Scientist: The binder covers a patch on a chalcone isomerase domain-containing protein from Aliidiomarina, where a greasy loop sits among arginines.

The target is MTGLKMVAAALVFAGGLGAFPAYASQCTPEVTQELTKIGSTRLRVMLFRVYDAELMTDSGRYPEAEQVALRLDYLRSIKADTLVDTTEDEWEKLGYSIGDNERQWLSELRDMWPDVKSGDCLVAYHENGAGIRFYSADGELGKIASNAFATQFFAIWLDENSSYRRNRDELLGER

The starting minibinder is QRYIPVEKLSETLPDDFDDEDAAAFLRRLAKKKGLTLEGDPLAVYLAAVAILKIDPTFFDYED

This is the structural model for those sequences.
Amino acid sequence: MTGLKMVAAALVFAGGLGAFPAYASQCTPEVTQELTKIGSTRLRVMLFRVYDAELMTDSGRYPEAEQVALRLDYLRSIKADTLVDTTEDEWEKLGYSIGDNERQWLSELRDMWPDVKSGDCLVAYHENGAGIRFYSADGELGKIASNAFATQFFAIWLDENSSYRRNRDELLGER
Amino acid sequence: QRYIPVEKLSETLPDDFDDEDAAAFLRRLAKKKGLTLEGDPLAVYLAAVAILKIDPTFFDYED
Repeated sequence: MTGLKMVAAALVFAGGLGAFPAYASQCTPEVTQELTKIGSTRLRVMLFRVYDAELMTDSGRYPEAEQVALRLDYLRSIKADTLVDTTEDEWEKLGYSIGDNERQWLSELRDMWPDVKSGDCLVAYHENGAGIRFYSADGELGKIASNAFATQFFAIWLDENSSYRRNRDELLGER
Repeated sequence: QRYIPVEKLSETLPDDFDDEDAAAFLRRLAKKKGLTLEGDPLAVYLAAVAILKIDPTFFDYED
């Protein structure tokens, strides 16, 4: 008798109605849930697995999209400082100069990005005109409100001169 | 006889090729050149990165 009323209420409350909201993680932010997957890839460095990545857009194409999301699911521990230093390094390899804008953006990333471990995610969500919002499993980390930043940040993965051309082609659904 | 960068191998690895497999492969390549890489897979990774700063072709392999 004692458990029937509460058990029935708990089952109805916890069960089929709220599966997505009750399971929702900021690794799948609400703003990305209607986006179309374009492609996915696994990044390796020196044969070691680093992360799985997935690219999504509203149009099913890139760069012809108003919304773009890149989800990284890490397969190893990486310090936040290393994530930021790698961002800078990849910009330099693409031929960007590290000027005042880049130094400011890197400082903002260093303030918002956490250390990651295996099983953690980072999501970069771009809406045209709004720069990028970043998410982890715990929620929104911060925002850089610059379209110039958004273009330059996604170039790390999606530019034809990306350090990892095979991974780029897989993210774009071209392999 | 030609030498291939180890990163080229990444293009053909199965999804379940894990860090123990990667470390074992790098230990084997280093041993052929007279260097023993010790420790767990993380230690092997860090050593490999340090070696590549000195000799970027150290892990190129014959096929």

Colleague: The loop carries the target's Met46 and Leu47, flanked by strand residues Arg44, Val45 and Phe48. All structures and outcomes here are computed, not measured.

Scientist: The first round changes the binder's alanine 22 to asparagine in helix 2 and tyrosine 45 to leucine in helix 3. Both touch the target's Phe48, with Ala22 also against Leu47 and Tyr45 against Val45.

Colleague: The pair scores far below the start, our baseline, and has no reliable pose. A polar amide may suit that greasy spot poorly, or the ring may be missed.

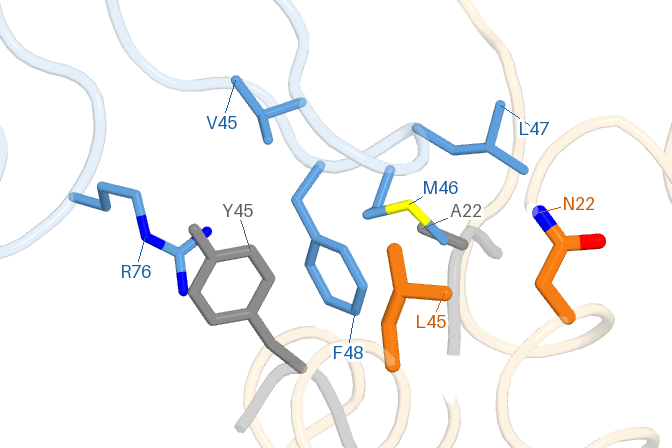
Tyrosine 45 to leucine and alanine 22 to asparagine, overlaid on the earlier pose near target Leu47 and Phe48, with old side chains gray, new ones orange and target residues blue. In every panel, a dashed line is a polar contact in that particular model; the text goes by what most predictions agree on, which may be fewer bonds.

Scientist: Next come leucine 13 to glutamine, tyrosine 45 to aspartate and leucine 52 to alanine. Leu13, in a loop, touches the target's Arg44 and Leu47; Leu52, in helix 3, touches its Met46.

Colleague: This is a better predicted binder and becomes the baseline. Gln13 loses the target's Leu47, Asp45 forms a salt bridge with its Arg76, and Ala52 still meets its Met46. No edit can take the credit yet.

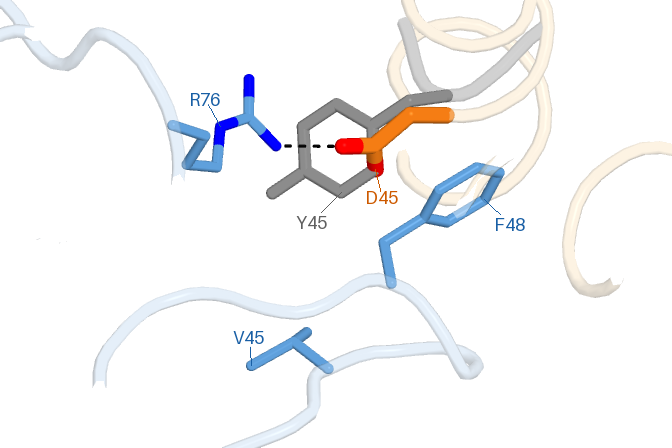
Tyrosine 45 to aspartate, with target Val45, Phe48 and Arg76.

Scientist: What about reverting glutamine 13 to leucine and aspartate 45 to tyrosine, giving up that salt bridge?

Colleague: It scores above the baseline and replaces it. Leu13 regains the target's Leu47, and Tyr45 lies against its Val45, Phe48 and Arg76. Only Ala52 now differs from the start, so that edit is advantageous in itself. It may let helix 3 settle closer, since the binder's Ala48 now reaches the target's Met46.

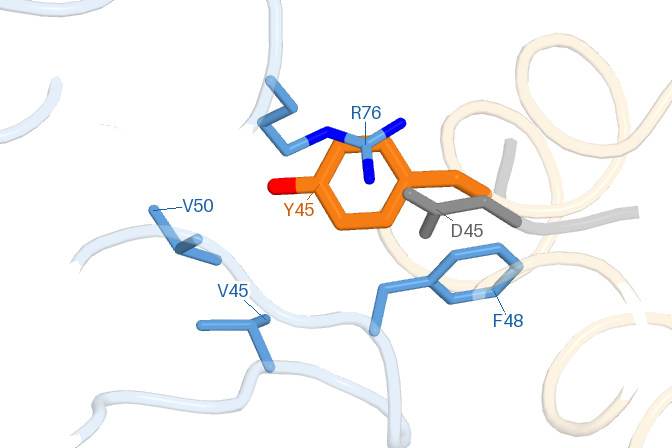
Aspartate 45 to tyrosine, with target Val45, Phe48 and Arg76.

Scientist: Take glutamate 11 to serine, proline 14 to tyrosine and leucine 42 to lysine. On the target, Glu11 touches Arg166, the Pro14 backbone hydrogen-bonds to Arg44, and Leu42 grazes Arg76.

Colleague: They are predicted to be very damaging, leaving the placement uncertain. Removing an acid and adding a base near arginines could hurt, as could loosening the proline's loop.

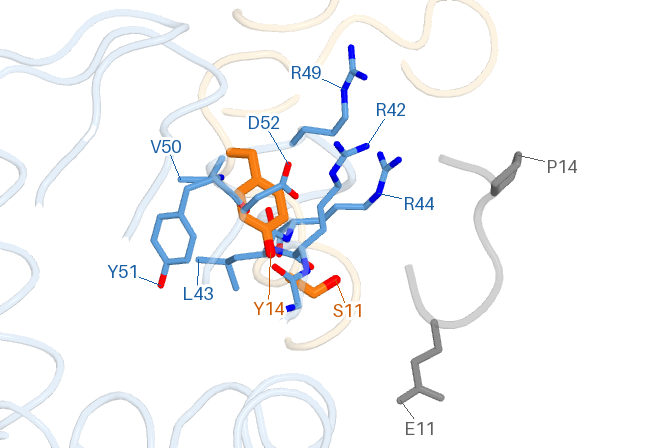
Proline 14 to tyrosine and glutamate 11 to serine, overlaid on the earlier pose near target Arg42 and Arg44.

Scientist: And serine 10 to glutamate, tyrosine 45 to phenylalanine and alanine 48 to valine? Ser10, in helix 1, rests on the target's Arg44, and Ala48 on its Met46.

Colleague: They score level with the baseline, which stays. Glu10 hydrogen-bonds to the target's backbone at Met46 and Leu47, but the binder's Glu7 loses its own bond there, perhaps an even trade. Phe45 and Val48 keep the old contacts.

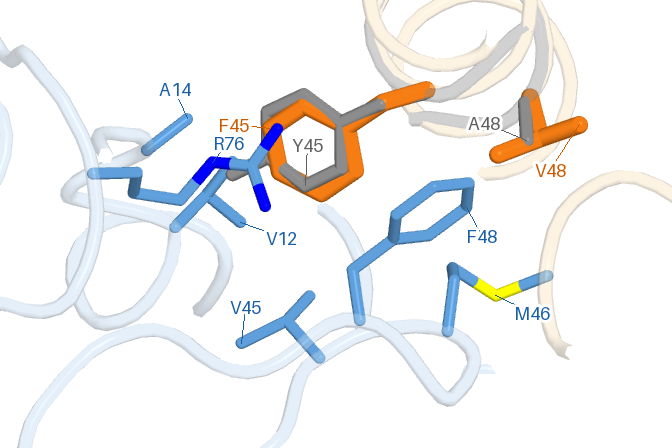
Tyrosine 45 to phenylalanine and alanine 48 to valine near target Met46 and Phe48, with the old binder overlaid on the new pose.

Scientist: Now proline 14 to alanine, aspartate 18 to glutamate and lysine 53 to arginine. Besides Pro14's backbone bond, Asp18 brushes the target's Arg49 and Lys53 its Asp89.

Colleague: That is a much poorer predicted binder, with no dependable pose. These light contacts hardly explain it, though proline may brace the loop.

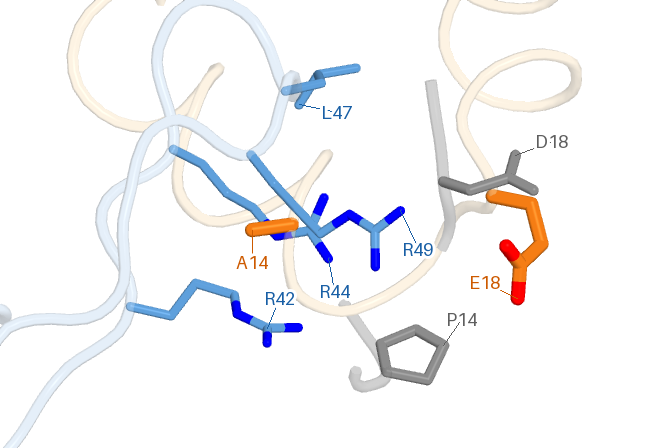
Proline 14 to alanine and aspartate 18 to glutamate, overlaid on the earlier pose near target Arg44 and Arg49.

Scientist: How about glutamate 7 to asparagine, leucine 26 to lysine and proline 41 to lysine? Glu7 hydrogen-bonds to the target's Met46 backbone, Leu26 lies against its Met46 and Phe48, and Pro41 skims that ring.

Colleague: They are predicted to destabilize the complex severely, and no clear pose emerges. Lysine at 26 would put charge among greasy groups, and asparagine may be too short for Glu7's bond.

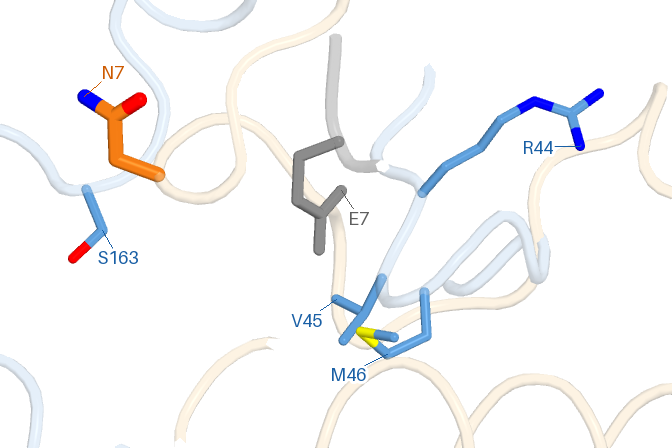
Glutamate 7 to asparagine, overlaid on the earlier pose near target Val45 and Met46.

Scientist: Consider serine 10 to alanine, beside the target's Arg44, with tyrosine 45 to phenylalanine, against its Val45, Phe48 and Arg76.

Colleague: The pair is predicted to be tolerated, without gain. The contacts hold, so both hydroxyls look dispensable.

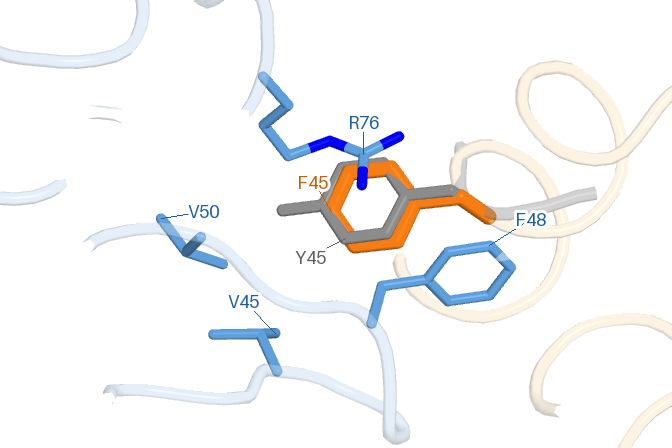
Tyrosine 45 to phenylalanine, with target Val45, Phe48 and Arg76.

Scientist: Then serine 10 to isoleucine, aspartate 21 to alanine and proline 41 to alanine? Ser10 meets the target's Arg44, Pro41 just reaches its Phe48, and Asp21 has no lasting contact.

Colleague: This scores about even, so the baseline stands. Ile10 adds contact with the target's Leu47, but these positions seem permissive.

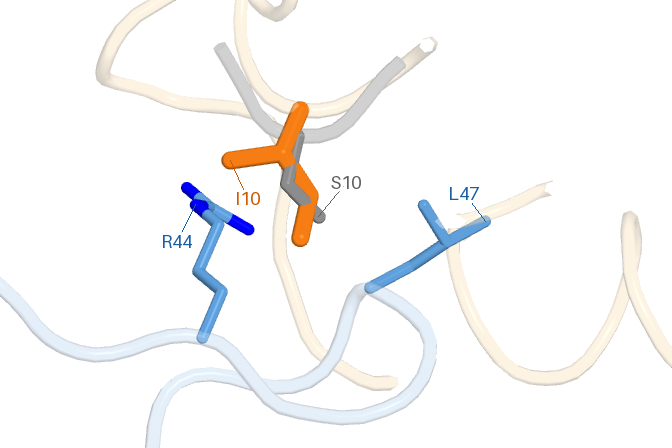
Serine 10 to isoleucine, with target Arg44 and Leu47.

Scientist: Another round has leucine 9 to isoleucine, serine 10 to methionine and tyrosine 45 to tryptophan. Leu9, in helix 1, presses on the target's Leu47; the others sit at its Arg44 and Phe48.

Colleague: It scores far below the baseline, without a trustworthy pose. Position 10 accepts varied side chains, so I suspect tryptophan's bulk or isoleucine's branching.

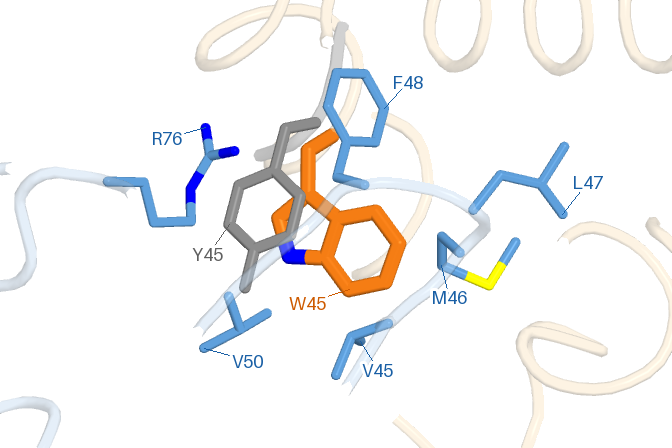
Tyrosine 45 to tryptophan, overlaid on the earlier pose near target Val45, Phe48 and Arg76.

Scientist: What of leucine 13 to asparagine, alanine 22 to isoleucine and leucine 26 to valine? Between them, the old residues enclose the target's Met46, Leu47 and Phe48.

Colleague: The set is predicted to be highly damaging, and the pose is unresolved. Isoleucine may crowd position 22 while valine leaves a gap. A polar residue at 13 is less suspect, given the earlier glutamine.

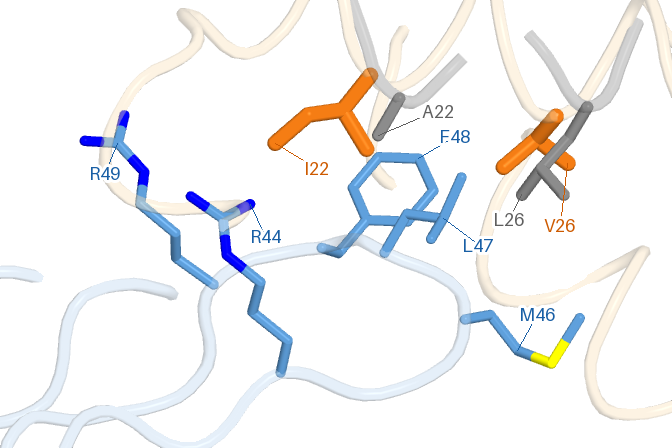
Alanine 22 to isoleucine and leucine 26 to valine, overlaid on the earlier pose near target Leu47 and Phe48.

Scientist: Try phenylalanine 25 to isoleucine, against the target's Leu47, and alanine 52 to serine, against its Met46.

Colleague: Predicted binding is essentially unchanged, and neither is kept. Ile25 holds its contact while Ser52 nearly lets go. Position 25 apparently needs no ring.

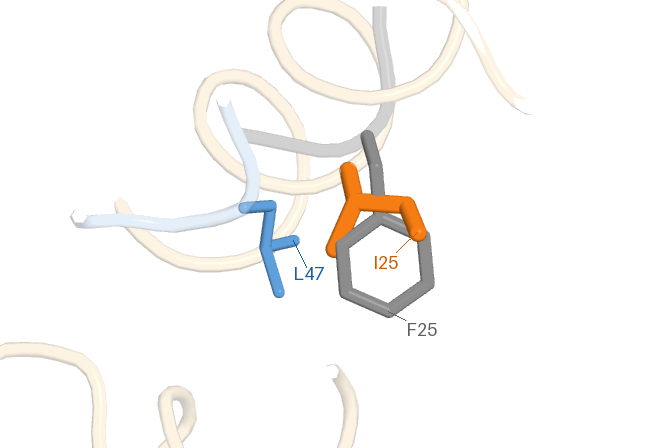
Phenylalanine 25 to isoleucine, with target Leu47.

Scientist: Next are glutamate 11 to arginine, lysine 53 to leucine and phenylalanine 59 to proline. On the target, Glu11 meets Arg166, Lys53 grazes Asp89, and Phe59, from a loop, covers Met46.

Colleague: Predicted binding is far poorer, with no settled pose. Arginine facing arginine should repel, and proline would probably uncover the methionine.

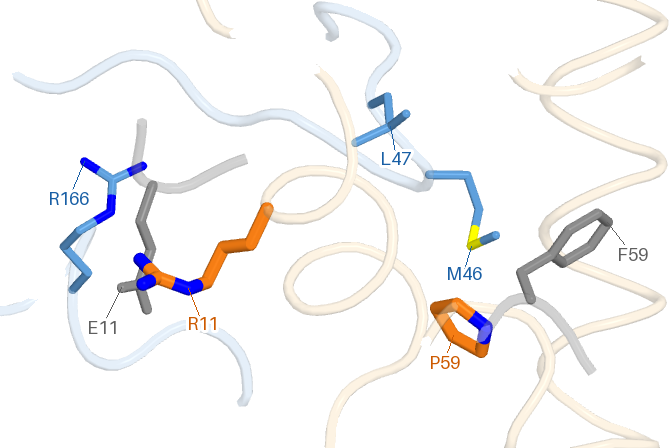
Glutamate 11 to arginine and phenylalanine 59 to proline, overlaid on the earlier pose near target Met46 and Arg166.

Scientist: And leucine 9 to aspartate, on the target's Leu47, with lysine 53 to tryptophan, near its Asp89?

Colleague: The pair is predicted to destabilize the complex greatly, and its position is unclear. Burying a carboxylate against leucine is usually costly, though tryptophan may contribute.

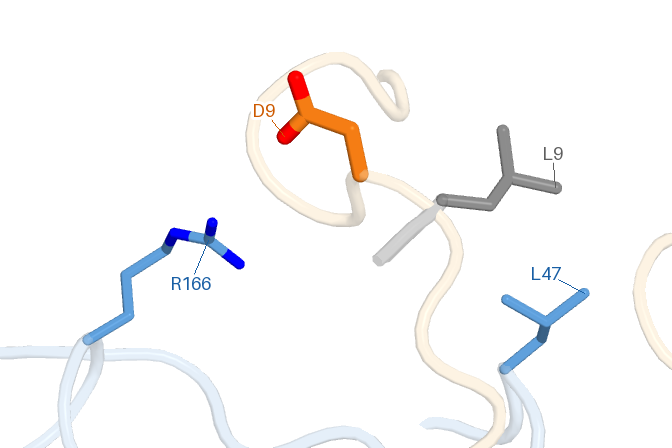
Leucine 9 to aspartate, with target Leu47 and Arg166.

Scientist: Here are leucine 9 to isoleucine, aspartate 15 to glutamine and leucine 26 to tryptophan. The leucines touch the target's greasy loop, and the Asp15 backbone hydrogen-bonds to its Arg42.

Colleague: They score well below the baseline, a large drop. Ile9 keeps its contact, and Trp26 adds a hydrogen bond to the target's Met46 backbone, but the bonds from binder positions 7, 14 and 15 disappear. The large ring may displace its neighbours.

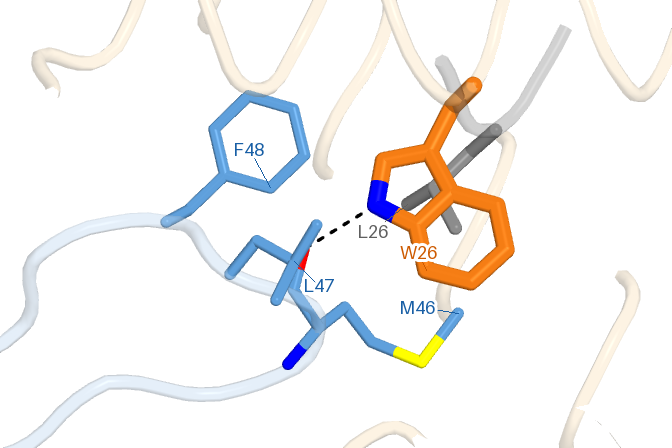
Leucine 26 to tryptophan, with target Met46, Leu47 and Phe48.

Scientist: Suppose we combine serine 10 to glutamate, leucine 26 to phenylalanine and tyrosine 45 to phenylalanine, where the old residues meet the target's Arg44, Met46 and Phe48.

Colleague: That is a poorer predicted binder. Phe26 adds the target's Leu47, while the binder's Glu7 and Pro14 lose their hydrogen bonds. The other two edits appeared in a tolerated design, so bulk at 26 is the likely cause.

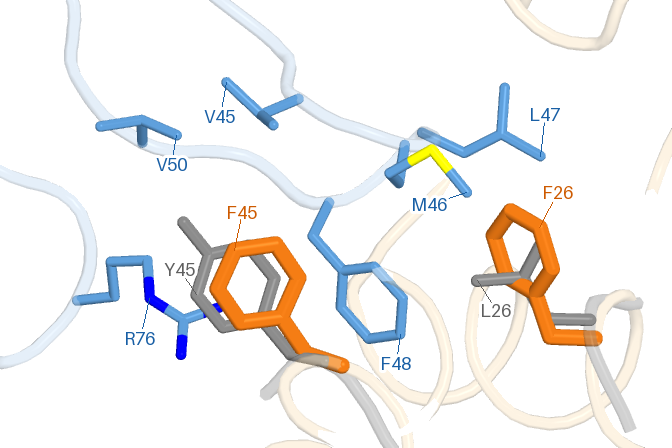
Tyrosine 45 to phenylalanine and leucine 26 to phenylalanine, with target Met46, Leu47 and Phe48.

Scientist: What about glutamate 11 to aspartate, glutamate 38 to serine and leucine 42 to aspartate? Glu11 touches the target's Arg166, Leu42 brushes its Arg76, and Glu38, in a loop, has no stable partner.

Colleague: Together they are predicted to stabilize the complex, and they become the baseline. Asp11 forms a salt bridge with the target's Arg166, and Asp42 with its Arg76, although Pro14's bond goes. Charge pairing plausibly explains the gain, but no edit is isolated.

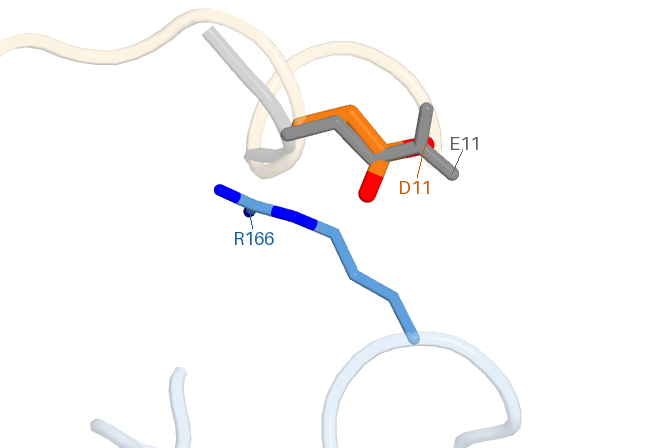
Glutamate 11 to aspartate, with target Arg166.

Scientist: Now valine 6 to methionine, phenylalanine 17 to alanine and alanine 22 to aspartate. All three old residues touch the target's Leu47, with Val6 also on its Met46 and Phe17 on its Arg44.

Colleague: They are predicted to be severely damaging. Asp22 gains a salt bridge with the target's Arg44, but Met6 and Ala17 both lose its Leu47, and the binder's Glu7 leaves its Met46. One charge pair probably cannot repay that lost packing.

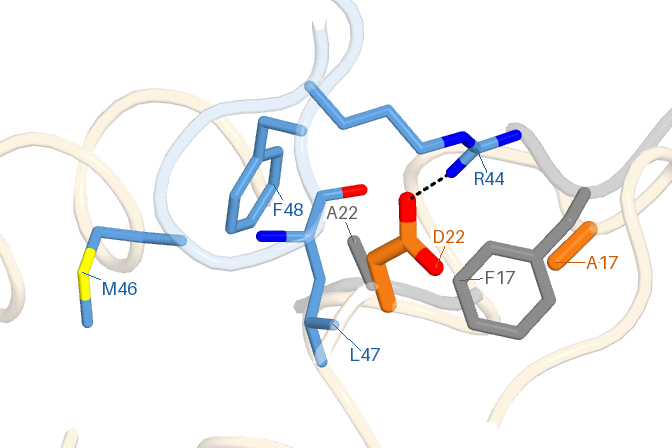
Alanine 22 to aspartate and phenylalanine 17 to alanine, with target Arg44, Leu47 and Phe48.

Scientist: Which design comes out best?

Colleague: The one carrying Asp11, Ser38, Asp42 and Ala52, a far better predicted binder than the start, with a confidently modelled interface.

Its sequence is QRYIPVEKLSDTLPDDFDDEDAAAFLRRLAKKKGLTLSGDPDAVYLAAVAIAKIDPTFFDYED

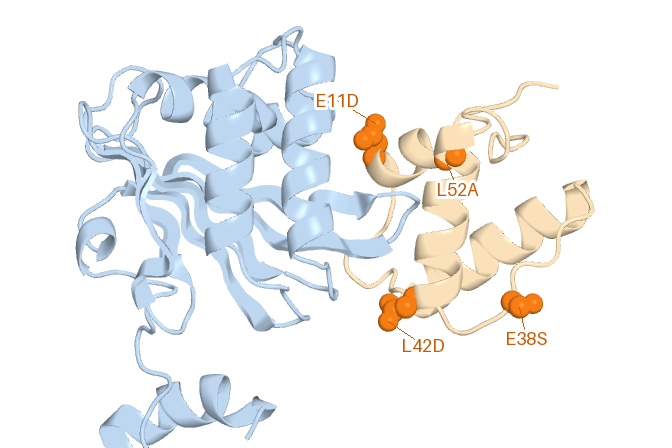
The final complex, with the target pale blue, the binder pale orange and side chains that differ from the start as orange spheres.

Scientist: So what does this target want?

Colleague: The predictions favor a snug hydrophobic cradle for its Met46, Leu47 and Phe48, built from the binder's Val6, Leu9, Leu13, Phe17, Phe25, Leu26 and Phe59. They prefer alanine at 22, a small residue at 52, and tyrosine or phenylalanine at 45. Around that, the binder's Glu7 bonds to the target's Met46 backbone, and aspartates at 11, 19 and 42 pair with the target's Arg166 and Arg76. Position 10 is flexible. Although most edits come in groups, the pattern argues against charge inside the cradle, larger residues at 22 or 26, replacing Pro14, and positive side chains facing the arginines.